Scientist: How does a binder cover a greasy helical surface with charged groups scattered around it? That is the problem at this site on alkaline shock protein 23, from Bacillales.

The target is: MAEKKMKKGSGLKYAPEVIETIAGIAASEIEGIVGMSGGMVEDFAERLGRKNFAKGVSVEVGEKEVAVDLKVIVEYGRNVPELYKKVVMNVEQAIQNMTGLSVVEVNMYVEGVMIPEPAPRENLPKERQIR

The starting 94-residue minibinder, our first reference, is: SPLEMADRYIKRFVKRGNKERVYAILAVAAIVIPEEQKEELLKKVKEWLKNPKFREYIKEFKEKGLLEKMLEQFSEEDRKKIKEFFDKIFELAN

The two are predicted to dock like this:
Amino acid sequence: MAEKKMKKGSGLKYAPEVIETIAGIAASEIEGIVGMSGGMVEDFAERLGRKNFAKGVSVEVGEKEVAVDLKVIVEYGRNVPELYKKVVMNVEQAIQNMTGLSVVEVNMYVEGVMIPEPAPRENLPKERQIR
Amino acid sequence: SPLEMADRYIKRFVKRGNKERVYAILAVAAIVIPEEQKEELLKKVKEWLKNPKFREYIKEFKEKGLLEKMLEQFSEEDRKKIKEFFDKIFELAN
Repeated sequence: MAEKKMKKGSGLKYAPEVIETIAGIAASEIEGIVGMSGGMVEDFAERLGRKNFAKGVSVEVGEKEVAVDLKVIVEYGRNVPELYKKVVMNVEQAIQNMTGLSVVEVNMYVEGVMIPEPAPRENLPKERQIR
Repeated sequence: SPLEMADRYIKRFVKRGNKERVYAILAVAAIVIPEEQKEELLKKVKEWLKNPKFREYIKEFKEKGLLEKMLEQFSEEDRKKIKEFFDKIFELAN
């Protein structure tokens, strides 16, 4: 039982960009996170890799531990402290479950706020919904 | 476990229609899942391929030649792992 926690972390090292990609996917999937900060990735092929998901993420990787810094864009009106708790939990889970590394620190920097487009309402004319 | 987490992410992103994240998770899985678990991973791929949306995403990835473009963004060591995994996925999806 104790062996599970120690065995995988002792001999395997991951490039920081792999950890960054995992963190970016986990952070950006949380409702209320519009995306990671660092500009738009317009090339579709580049959106498939670490340039899209690792941007706005930096990590410091030790032997068994990792510290994560996240730069995010959030939706307007979100409770940021609650959003932070959800992001931390999901990022910690993803990194620990996929790599066995313990996350000892997650810092989330809100670098922008986006007002989401309202959902179309039942009474709206179709022509006015077109954009 | 890495396999359980990959399974959770694949099912979630297929449901949400987020094919870019599906491809990214497959690449990460190829890197982080240990060799002793790769047969179990391929069994999971067979299960995922029963979902028509997942099968469509894999077909599109292959037909548009996106694997070679995605590989350019990873280290040489990781490229080998990713390429081997996707080649097996393409064979299973055939």

Colleague: It has to pair nonpolar surfaces without stranding polar groups away from water. All the structures and binding outcomes here are computed, not measured.

Scientist: The first step makes the replacement Val32Ile in the binder. Is it likely to harm binding?

Colleague: No, it is predicted to be neutral, so the reference stays. On helix 2, isoleucine keeps valine's contacts with target Tyr14 and Met98 and also reaches Val18, without evident benefit.

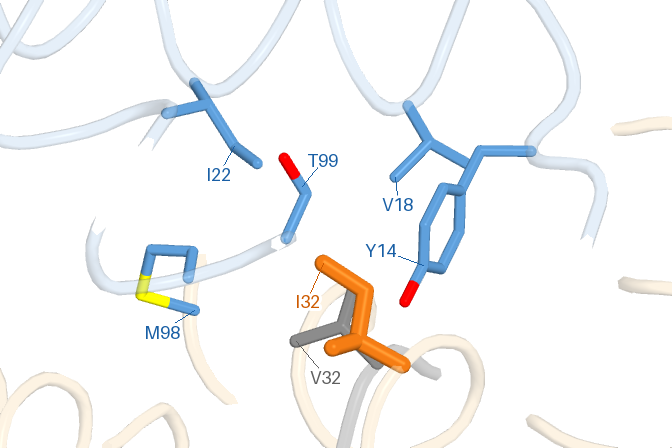
Val32Ile near target Tyr14, Val18 and Met98, with the old side chain gray, the new one orange and target residues blue. Throughout, dashed lines are the polar contacts of just the one model drawn; only those that persist from model to model count as bonds in the text.

Scientist: Is complex formation favoured or disfavoured by Val32Lys?

Colleague: Strongly disfavoured, the predictions say, and we keep valine. No reliable bound arrangement emerges. Burying a charge against target Tyr14 and Met98 probably costs too much.

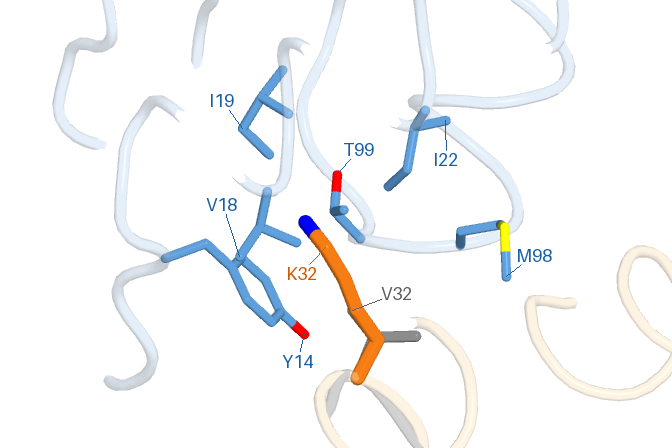
Val32Lys laid onto the earlier design's pose, near target Tyr14, Val18 and Met98.

Scientist: Do Ala24Leu and Ile31Val together leave affinity intact?

Colleague: No, predicted affinity drops, and neither is kept. On helix 2, Leu24 adds target Thr21 to alanine's contact with Phe53, and Val31 still meets target Val18. Binder Arg21 and Lys69 lose packing, but neither replacement can be singled out.

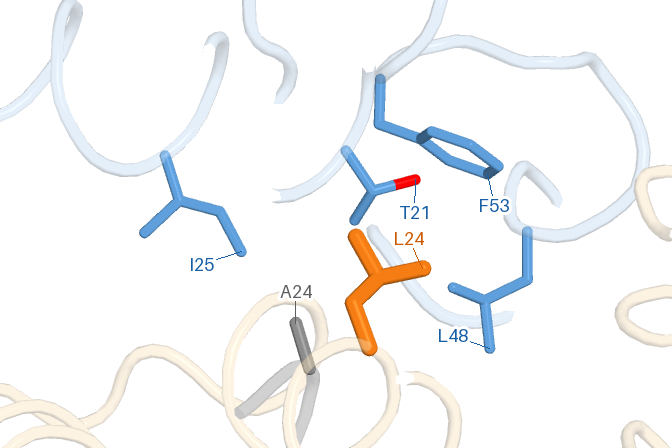
Ala24Leu beside target Thr21, Ile25 and Phe53.

Scientist: Does the Arg21Met variant lose affinity?

Colleague: No, it gains a great deal of predicted affinity and becomes the reference. The helix 2 arginine hydrogen-bonds to target Ser28 and rests against Phe53; methionine lies against target Ile25 and Ser28. Binder Phe13 and Arg16 also gain contacts with target Ser28. A flexible, uncharged chain plausibly suits this partly greasy spot better.

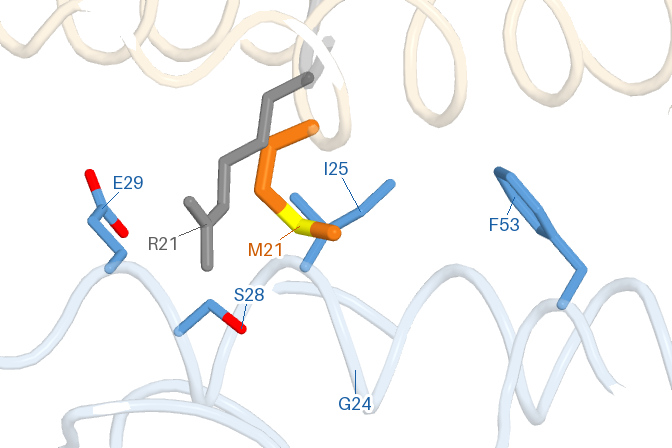
Arg21Met among target Ile25, Ser28 and Phe53.

Scientist: Could Tyr9Lys with Arg16Asn cost the binder some grip?

Colleague: Yes, the modelled grip loosens sharply, so both are dropped. In the reference's helix 1, Tyr9 covers target Ile25 and Glu29, and Arg16 hydrogen-bonds to the target backbone at Ser28 and Glu29. The variant finds no dependable placement, perhaps through losing both the ring and arginine's reach.

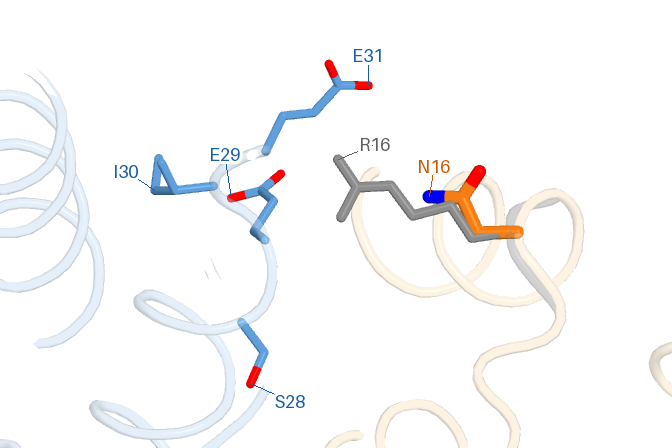
Arg16Asn laid onto the earlier design's pose, near target Ser28 and Glu29.

Scientist: Does Phe74Tyr make the association less stable?

Colleague: Yes, much less stable in the prediction, so phenylalanine stays. From a binder loop it nestles against target Glu17, Val18 and Phe53, whereas tyrosine only grazes Glu17 and Thr21. Binder Ala24 and Met70 also lose target Phe53. There may be no room for the hydroxyl.

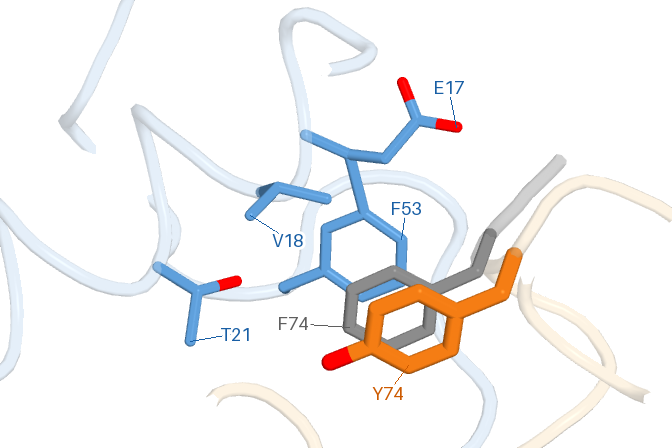
Phe74Tyr among target Glu17, Val18, Thr21 and Phe53.

Scientist: Is Ile31Leu with Phe61Gln likely to be harmful?

Colleague: Yes, likely harmful, and the reference stands. Leucine only brushes target Tyr14 and Val18, where isoleucine sits snugly. On helix 4, glutamine gives up phenylalanine's faint contact with target Phe44, and binder Glu20 loses its salt bridge to target Arg47. Either replacement could be responsible.

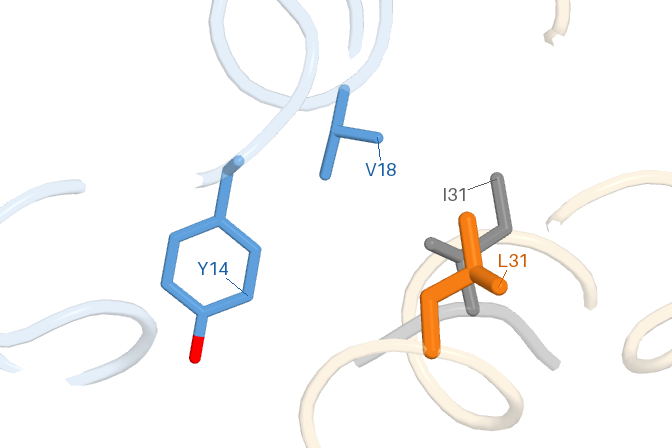
Ile31Leu beside target Tyr14 and Val18.

Scientist: Does Pro2Phe favour or disfavour the complex?

Colleague: It is predicted to disfavour it, so proline remains. Both residues meet target Met98 from the start of helix 1, but binder Val28 loses that methionine. The bulky ring may disturb neighbouring packing.

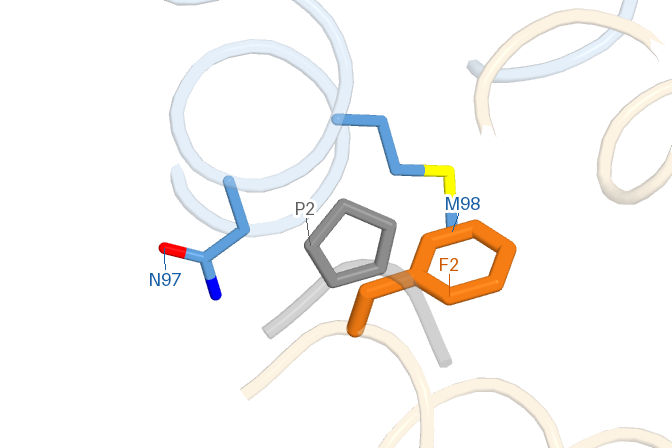
Pro2Phe near target Asn97 and Met98.

Scientist: Does affinity survive Pro2Tyr, Arg12His, Ile31Val and Ser75Glu intact?

Colleague: No, computed affinity falls, and none carries forward. Tyr2 adds a hydrogen bond to target Met98's backbone, but His12 trades the salt bridge with target Glu29 for a backbone bond, and Val31 loses target Tyr14. In the loop, Glu75 puts negative charge beside target Glu17, where serine makes a backbone hydrogen bond. Repulsion may contribute.

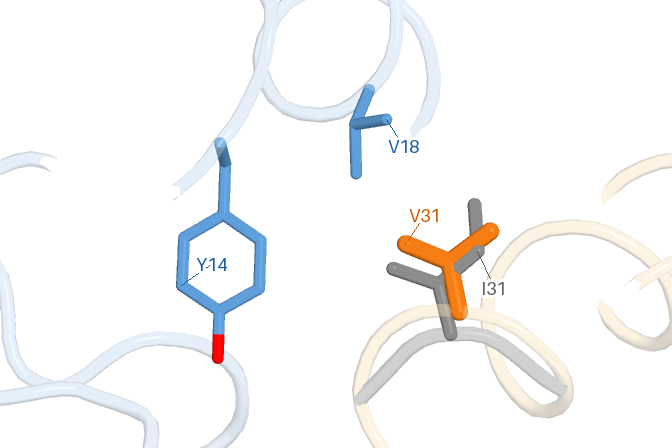
Ile31Val beside target Tyr14 and Val18.

Scientist: Does a variant with Tyr9Phe and Ser75Ala lose affinity?

Colleague: No, it gains predicted affinity and is our new reference. Phe9 keeps target Ile25 and Glu29 and adds Ala26 and Ala94, while Ala75 only skims target Ala15 and Glu17. Shedding the hydroxyl may let the ring settle among nonpolar groups, though the pair shares the credit.

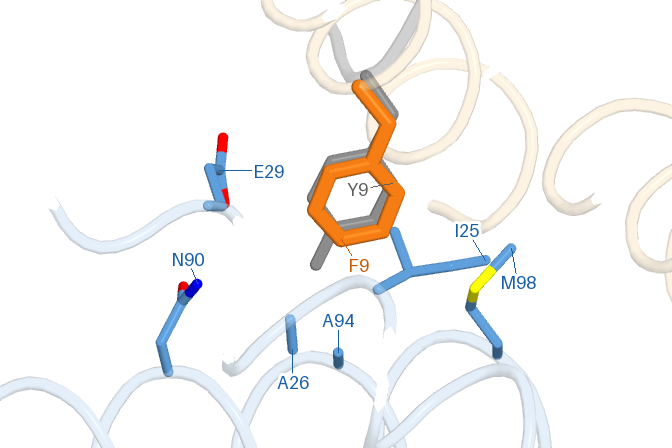
Tyr9Phe among target Ile25, Ala26, Glu29 and Ala94.

Scientist: Could Phe9Leu, Arg12Lys, Ile25Thr and Gln73Asn loosen the grip?

Colleague: No, the modelled grip stays about the same, and the reference is unchanged. Leu9 loses target Ala26 and Ala94, Lys12 preserves the salt bridge, and binder Thr25 retains little of isoleucine's contact with target Ile25. On helix 5, Asn73 extends glutamine's backbone hydrogen bonding to target Asn52 and Phe53. Gains and losses may cancel.

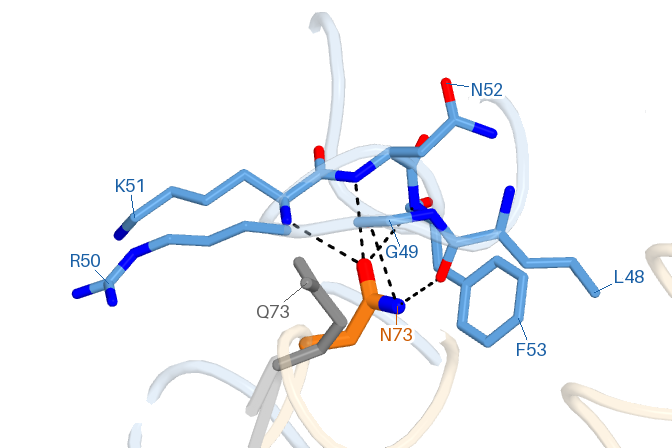
Gln73Asn beside the target stretch from Leu48 to Phe53.

Scientist: Does Glu20Gln destabilize the association?

Colleague: No, predicted stability is about the same, so glutamate stays. This helix 2 position exchanges target Phe44 and the Arg47 salt bridge for Val41 and a backbone hydrogen bond at Glu42. The bridge appears replaceable.

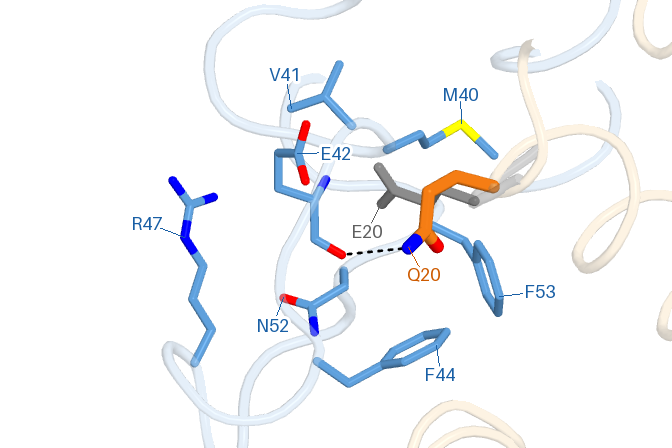
Glu20Gln near target Val41, Glu42, Phe44 and Arg47.

Scientist: Is Phe9Arg likely to hurt binding?

Colleague: Yes, it is expected to hurt, and we keep phenylalanine. Arginine forms a salt bridge with target Glu29 but abandons Ile25, Ala26 and Ala94, and binder Arg8 loses its bond to target Asn90. Charge pairing seems poor compensation for nonpolar cover here.

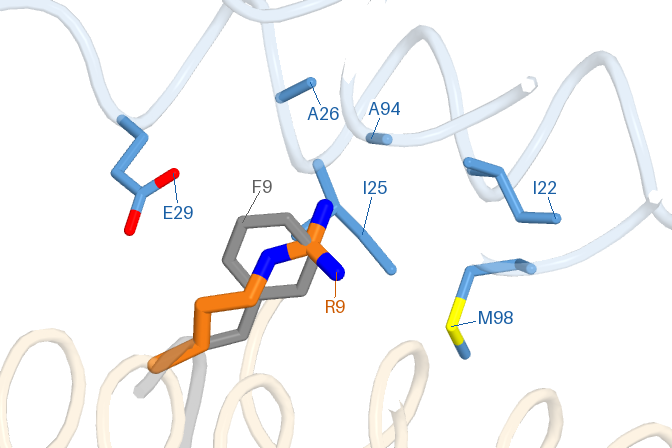
Phe9Arg among target Ile25, Ala26, Glu29 and Ala94.

Scientist: Is the complex favoured or disfavoured by Arg8Ala with Phe13Leu?

Colleague: Disfavoured in the model, so the reference holds. On helix 1, Ala8 loses arginine's links to target Glu29 and Asn90. Leu13 only grazes target Ile25 and Glu29, where phenylalanine presses on Ser28 and Glu29. Together they seem to weaken the cluster around that glutamate.

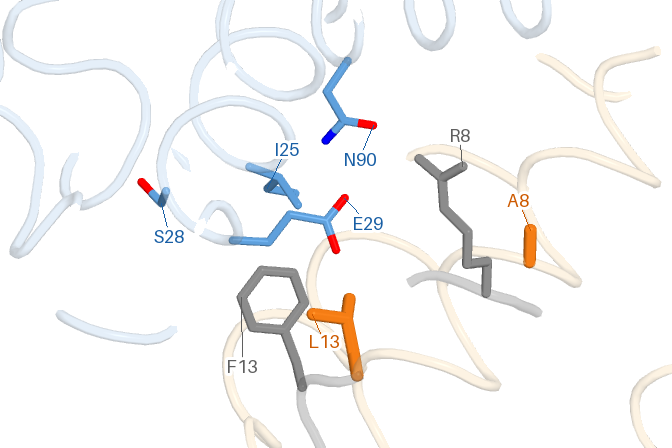
Phe13Leu and Arg8Ala near target Ile25, Ser28, Glu29 and Asn90.

Scientist: Do Arg8Gln, Glu20Leu, Ala24Gly and Leu66Phe leave affinity intact?

Colleague: No, predicted affinity drops, and all are set aside. Gln8 keeps only a hydrogen bond to target Glu29, and Leu20 swaps the salt bridge for greasy contacts. Gly24 nearly loses target Ile25 and Phe53, and glycine can weaken helices. Phe66, on helix 5, meets the same residues as leucine. The individual effects cannot be separated.

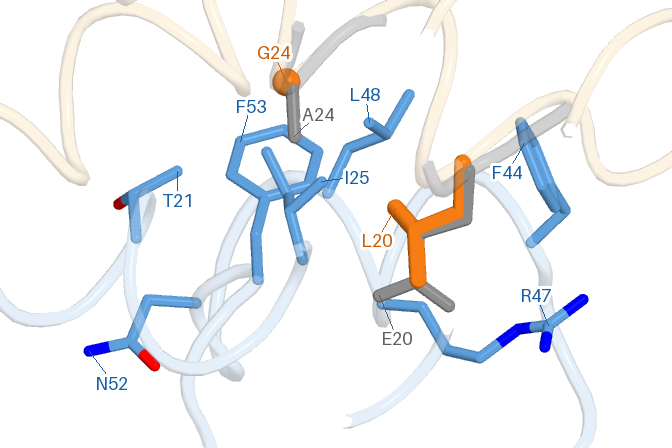
Glu20Leu and Ala24Gly near target Ile25, Phe44, Arg47 and Phe53.

Scientist: Is affinity lost with Arg12Thr, Ala24Lys, Tyr57Phe and Gln73Asn?

Colleague: No, predicted affinity rises, making this the reference. Thr12 hydrogen-bonds to target Glu29 in place of the salt bridge. Lys24 keeps target Ile25 and Phe53, adds Thr21 and bonds to Phe53's backbone, plausibly using both its hydrocarbon stem and its amine. Position 57, on helix 4, makes no lasting target contact either way. Asn73 keeps target Leu48 and Phe53 but loses Lys51, and binder Lys69 gains a salt bridge to target Glu46. No single replacement can claim the gain.

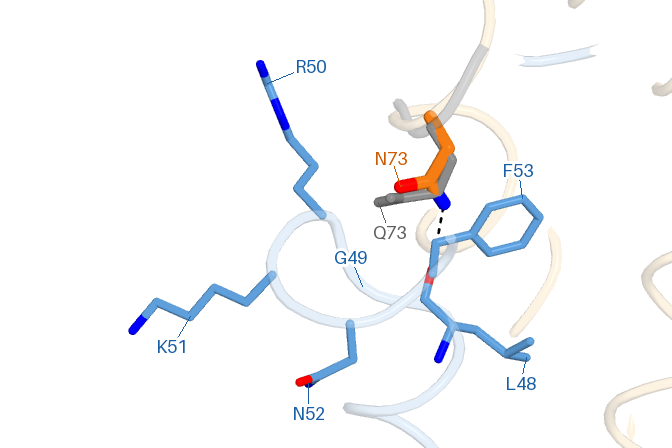
Gln73Asn beside target Leu48, Lys51 and Phe53.

Scientist: Which design is best overall?

Colleague: That one, predicted to bind far better than the start. It carries Tyr9Phe, Arg12Thr, Arg21Met, Ala24Lys, Tyr57Phe, Gln73Asn and Ser75Ala.

Its sequence is: SPLEMADRFIKTFVKRGNKEMVYKILAVAAIVIPEEQKEELLKKVKEWLKNPKFREFIKEFKEKGLLEKMLENFAEEDRKKIKEFFDKIFELAN

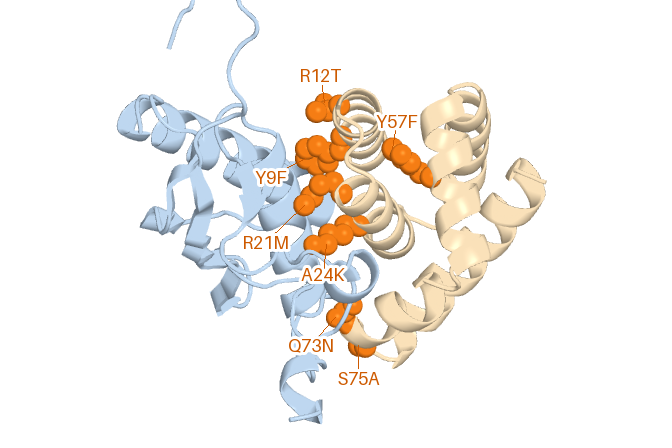
The final complex, with the target pale blue, the binder pale orange and side chains that differ from the start as orange spheres.

Scientist: So what does this target want from a binder?

Colleague: The predictions favour nonpolar side chains that fit closely: binder Phe9 and Met21 over target Ile25, Ile31 and valine or isoleucine at 32 near target Tyr14, and Phe74 against target Phe53. Around target Glu29, they favour keeping binder Arg8, Phe13 and Arg16, although those are only changed in combinations. Polar residues at binder positions 12, 20 and 73 can vary, and Lys24 combines packing with backbone bonding in the best design. The predictions argue against positive charge at binder positions 9 or 32, a ring hydroxyl at 74 and an aromatic ring at 2.